Interviewer: What surface does the binder cover?

Designer: A patch made mostly of loops on the target, a DUF6884 domain-containing protein from Bacillales. Our 74-residue minibinder starts with its third helix lying across it. Every structure and change in binding here comes from prediction, not measurement.

Interviewer: The target sequence is: MVPLCIIPCGKKKIWDLDPEAGAVYAKDAYQGTLHHKCRKYAEANGCDWTILSARHGFLLPYDIVPENYDTGFHFPKDQIIADAALTQQWQDKNLYATDTLVLLTGKKHEKVLERVLSQPEQYEWQKPLQGCRGIGDILQRLDLLSSTNT

The starting binder is: QGYVRLTPAERRVLEELQERLRAVDAANMPELVRELLEELERSPEASEEAKHAIKYIVRRQALGIMRAARRAAQ

Each design is built on the best so far, the reference, and compared with it. What do R60K and L63E do?

Designer: They are predicted to weaken binding. In the binder's third helix, Arg60 forms a salt bridge with target Asp48 and a hydrogen bond to the backbone of target Asn94, while Leu63 grazes target Met1 and Ala97. The new design has no reliable placement, and either substitution could be responsible.

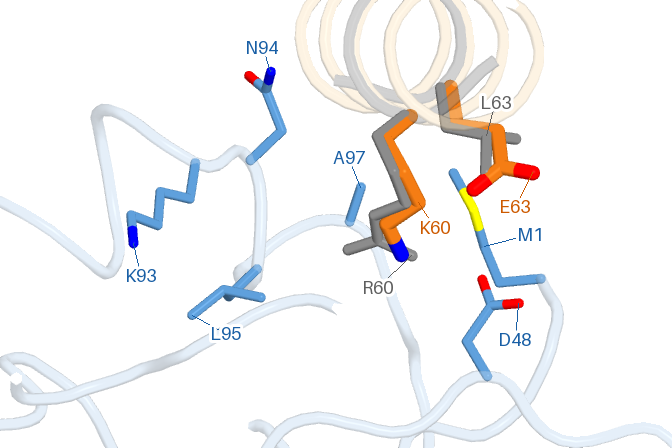
R60K and L63E near target Met1, Asp48, Asn94 and Ala97, with old side chains gray, new ones orange and target residues blue. These views use one predicted model apiece and draw its polar contacts as dashes; the text follows the consensus of the predictions, so the two can differ.

Interviewer: What about R11Q, V24R, A46L and H52P?

Designer: Predicted binding is essentially unchanged, so the reference stays. The first three, in the first helix and loops, make no lasting target contact. In the third helix, Pro52 rests against target Tyr62, which histidine only brushed, but binder Glu49 loses its contacts with target Tyr25 and Lys27. These effects may cancel.

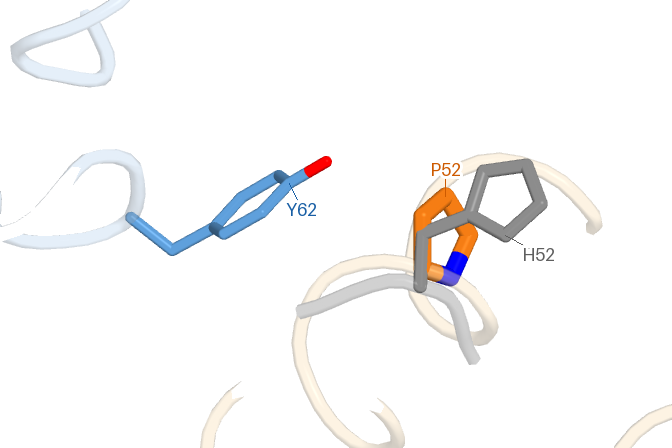
H52P beside target Tyr62.

Interviewer: And E49M, R60L, Q61T and R67V?

Designer: Predicted affinity is lower. These third-helix substitutions remove the charges that pair binder Glu49, Arg60 and Arg67 with target Lys27, Asp48 and Asp99, respectively. That may be why no clear bound arrangement emerges.

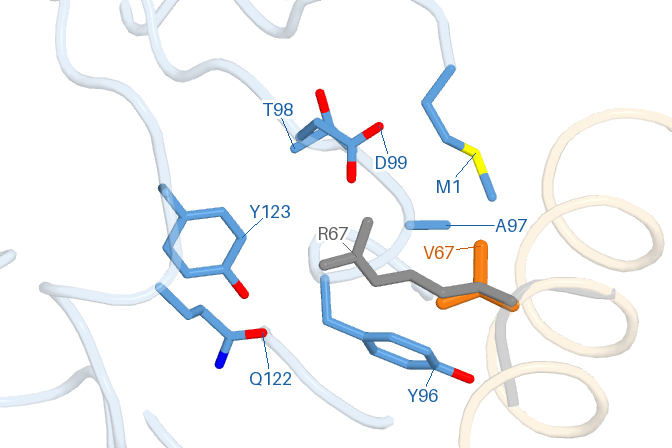
R67V with target Met1, Tyr96, Ala97 and Asp99.

Interviewer: How does G64Q fare?

Designer: It is predicted to bind worse, and its position on the target becomes uncertain. Binder Gly64 makes a backbone hydrogen bond to target Tyr96. Having no side chain probably lets the helix approach closely here, whereas glutamine may crowd the target.

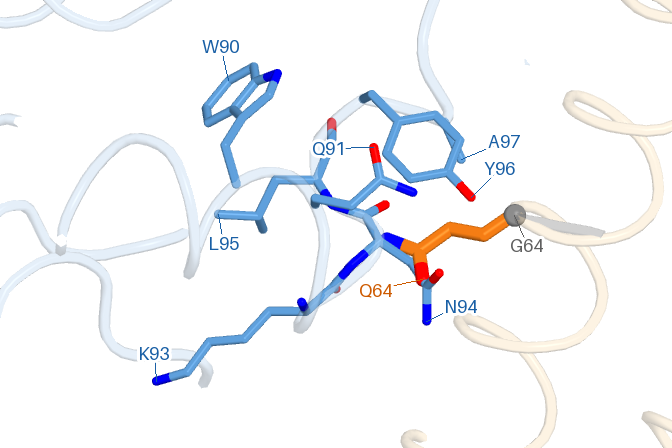
G64Q near target Asn94, Leu95 and Tyr96.

Interviewer: What happens with R60H and R70P?

Designer: The modelled interface deteriorates, leaving no dependable picture of the complex. The two arginines formed salt bridges with target Asp48 and Asp99. Histidine is shorter and mostly neutral, and proline both removes a charge and tends to disrupt helices, so either could contribute.

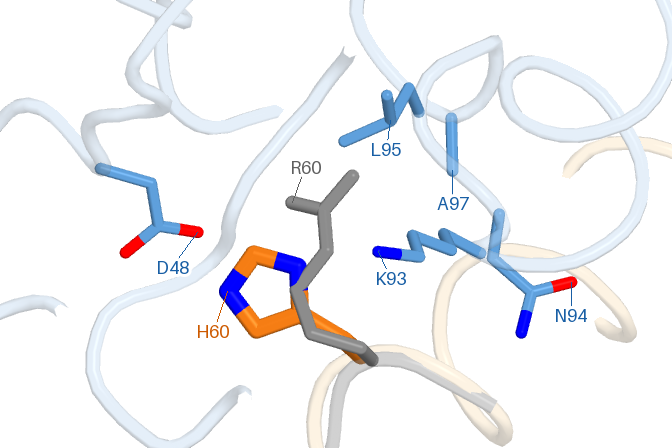
R60H near target Asp48 and Asn94.

Interviewer: Take Y3E, V4F, E49W and R71K.

Designer: Predicted binding is reduced. Tyr3 and Val4, in the binder's opening loop, only skim the target. Binder Glu49 sits against target Tyr25 and pairs with target Lys27, and binder Arg71 hydrogen-bonds to target Gln122. Tryptophan cannot keep Glu49's salt bridge, but the new contacts are too uncertain to identify a cause.

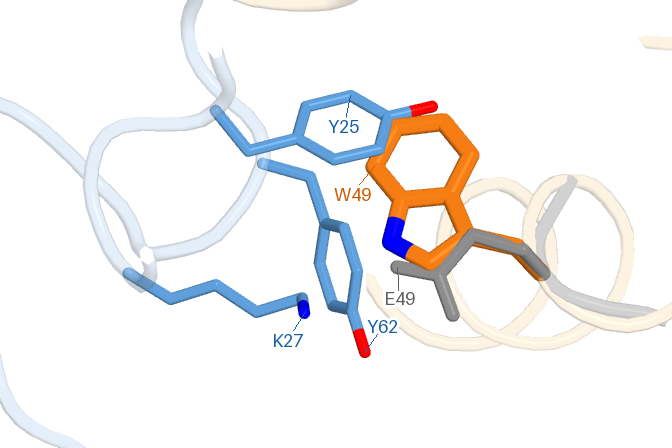
E49W with target Tyr25, Lys27 and Tyr62.

Interviewer: What does R60S do alone?

Designer: It is predicted to weaken binding, with no convincing fit to the target. This isolates binder Arg60. Its long, charged side chain reaches both Asp48 and the Asn94 backbone on the target, a span that small, neutral serine presumably cannot cover.

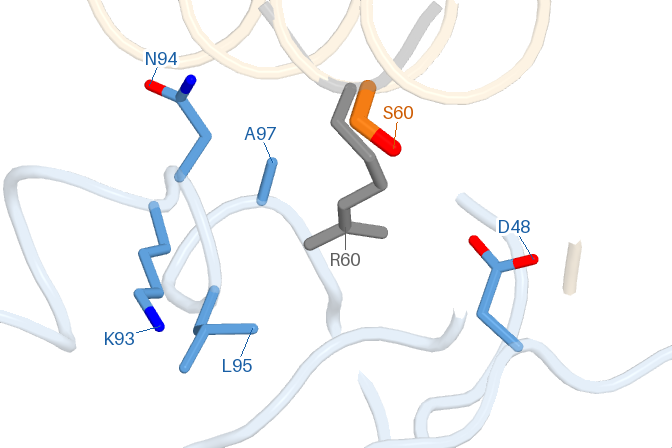
R60S near target Asp48 and Asn94.

Interviewer: And Y3F with L63I?

Designer: Predicted affinity falls. Binder Tyr3 only grazes target Ala23, as binder Leu63 does target Met1 and Ala97. The new design cannot be placed reliably, and those faint contacts don't explain why.

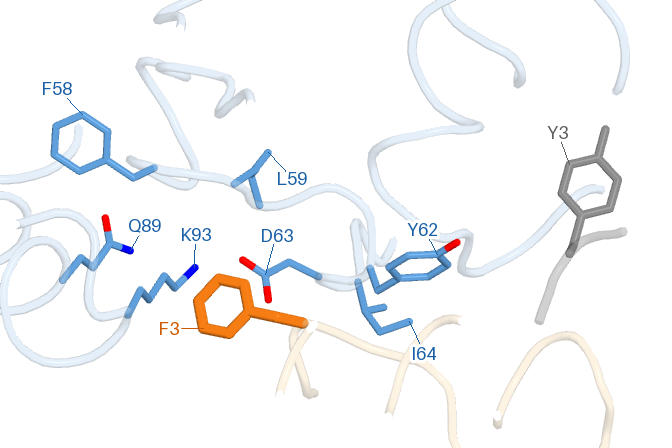
Y3F with target Tyr62, Asp63 and Ile64.

Interviewer: How about Y3M, A53L, R60W and G64W?

Designer: That design is predicted to bind worse and finds no settled position. Binder Ala53 lies against target Tyr62, and binder Gly64 is close to target Tyr96, so larger residues may not fit. Arg60's salt bridge disappears too, so bulk cannot take the blame alone.

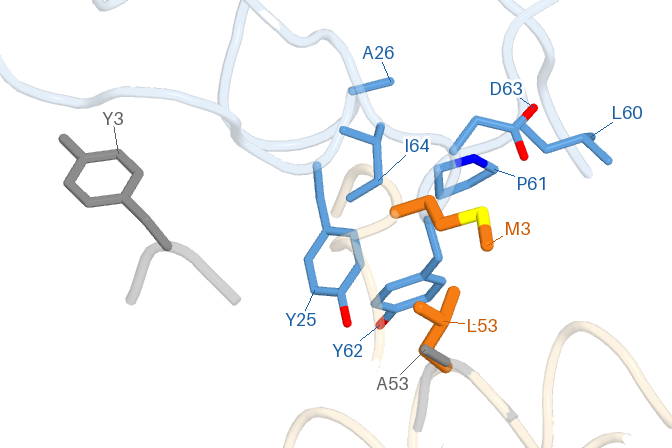
Y3M and A53L with target Tyr25, Tyr62 and Ile64.

Interviewer: What comes of L6I, E49G, R67E and R71N?

Designer: Predicted binding is reduced, and the bound geometry is unclear. Gly49 cannot pair with target Lys27, and Glu67 puts a negative charge where arginine paired with target Asp99. Repulsion is plausible, though this combination doesn't isolate it.

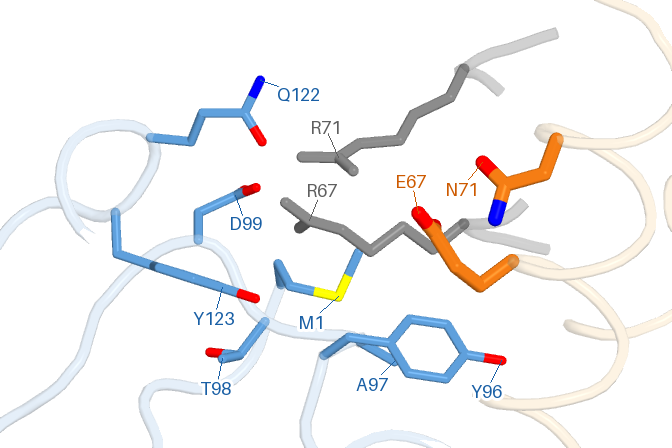
R67E and R71N near target Tyr96, Asp99 and Gln122.

Interviewer: And L63E by itself?

Designer: Predicted affinity is lower, so the starting binder remains the reference. Leucine lightly touches target Met1 and Ala97; with glutamate, no trustworthy arrangement appears. A charge may suit those nonpolar neighbours poorly, although the design containing isoleucine here also lost ground, so shape could matter too.

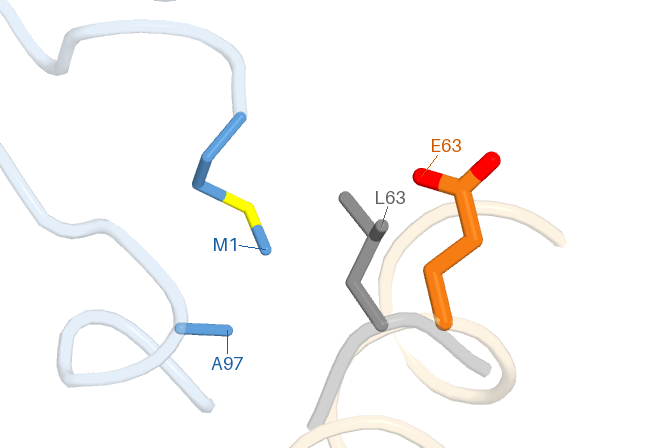
L63E beside target Met1 and Ala97.

Interviewer: What does R71A do?

Designer: It is predicted to strengthen binding, and this design becomes the reference. Near the end of the third helix, Arg71's hydrogen bond to target Gln122 goes, and alanine makes no lasting contact. Far away, binder Tyr3 gains contact with target Asp28. The local contacts don't explain the gain, but evidently that hydrogen bond is dispensable.

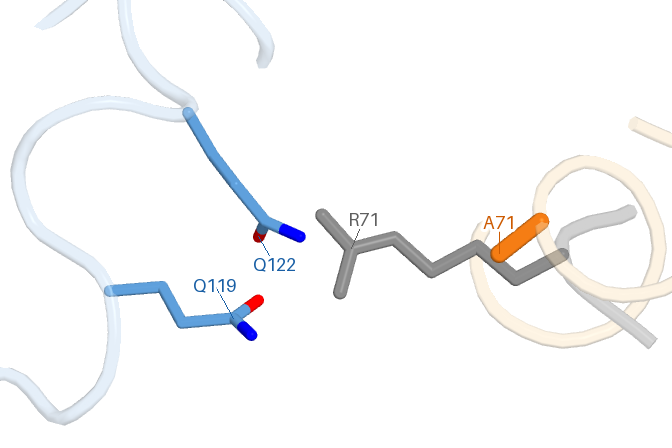
R71A with target Gln119 and Gln122.

Interviewer: How does R5L fare?

Designer: The modelled interface improves, and the substitution is carried forward. In the binder's opening loop, Arg5 lay against target Ile64. Leucine keeps that contact and adds target Val24 and Tyr25, although binder Tyr3 loses its packing with target Val24 and Asp28. A branched, nonpolar side chain probably suits this hydrophobic patch better than a flexible, charged one.

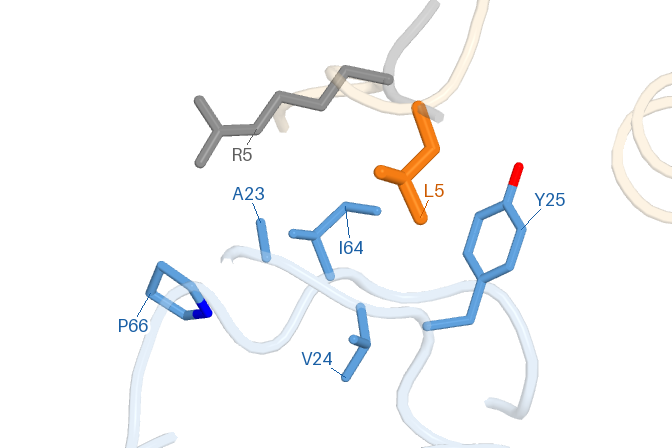
R5L with target Val24, Tyr25 and Ile64.

Interviewer: What about G2Q and V4D?

Designer: Predicted affinity is higher, so both join the reference. Both loop positions actually loosen their contact with target Ile64: Gln2 loses glycine's faint touch, and Asp4 only brushes the residue that valine rested on. Meanwhile binder Arg60 gains packing against target Leu60 and Asn94. The binder may settle differently, but neither substitution can be credited alone.

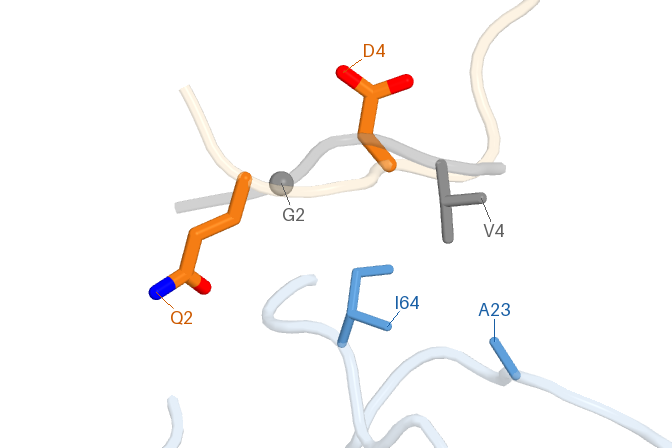
G2Q and V4D near target Ala23 and Ile64.

Interviewer: And R67A?

Designer: Predicted binding stays about level, and the reference is unchanged. Alanine gives up the salt bridge to target Asp99 and the hydrogen bond to target Gln122, yet still nestles against target Met1, Tyr96 and Ala97. Binder Arg70 gains contact with target Met1, while binder Arg60 trades its recent packing for a hydrogen bond to the backbone of target Lys93. A positive charge at binder position 67 seems optional.

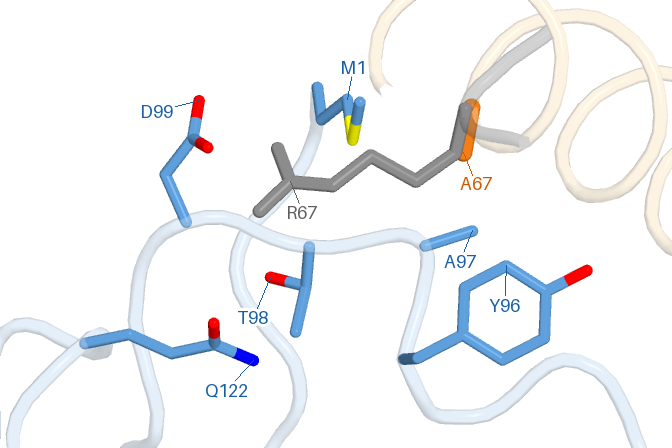
R67A with target Met1, Tyr96, Ala97 and Asp99.

Interviewer: What happens with L40V, H52E, Y56F and R67A?

Designer: This design is predicted to bind better and becomes the reference. Position 40, in the binder's second helix, has no steady target contact either way. Glu52 touches target Tyr62 more lightly than histidine now does in the previous reference. Phe56 keeps the ring's contacts with target Leu60, Pro61 and Tyr62, but loses tyrosine's hydrogen bond and packing with target Asp48. Ala67 behaves as before.

Elsewhere, binder Arg59 gains a salt bridge to target Asp48 and binder Arg70 meets target Met1, while binder Leu5 and Arg60 shed some packing. Removing the tyrosine hydroxyl may open Asp48 to Arg59, though no design tests Y56F alone.

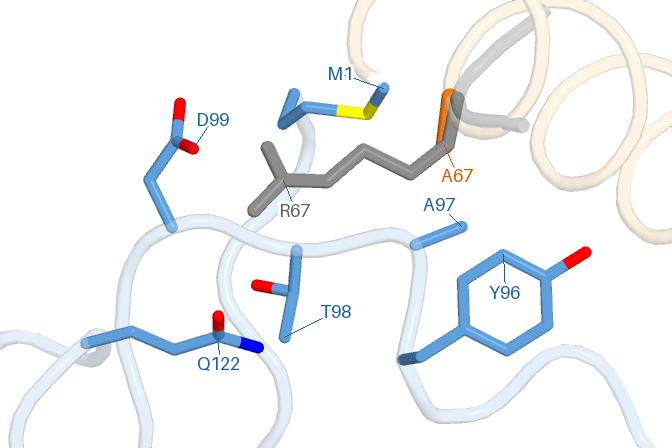
R67A beside target Met1, Tyr96, Ala97 and Gln122.

Interviewer: Which design is best overall?

Designer: That one, with far higher predicted affinity than the start. It carries G2Q, V4D, R5L, L40V, H52E, Y56F, R67A and R71A.

Its sequence is: QQYDLLTPAERRVLEELQERLRAVDAANMPELVRELLEEVERSPEASEEAKEAIKFIVRRQALGIMAAARAAAQ

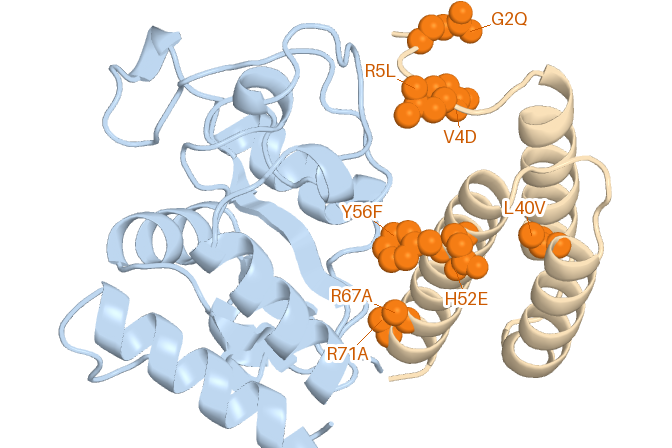
The final complex, with the target pale blue, the binder pale orange and side chains that differ from the start as orange spheres.

Interviewer: So what does this target want from a binder?

Designer: The predictions favor a closely fitting helix with Arg60 reaching target Asp48 and the Asn94 backbone, and Gly64 beside target Tyr96. They also favor a hydrophobic loop residue, Leu5, against target Val24, Tyr25 and Ile64. Single substitutions support all three choices.

Other features of the best model are less directly tested: an aromatic ring at binder position 56 over target Leu60, Pro61 and Tyr62, a small Ala53 against that same tyrosine, and salt bridges from binder Glu49, Arg59 and Arg70 to target Lys27, Asp48 and Asp99, respectively. Alanine suffices at binder position 67 and is preferred to arginine at 71, so not every polar contact is worth keeping. On the binder, the predictions argue against replacing Arg60, adding bulk at Gly64 or putting glutamate in place of Leu63.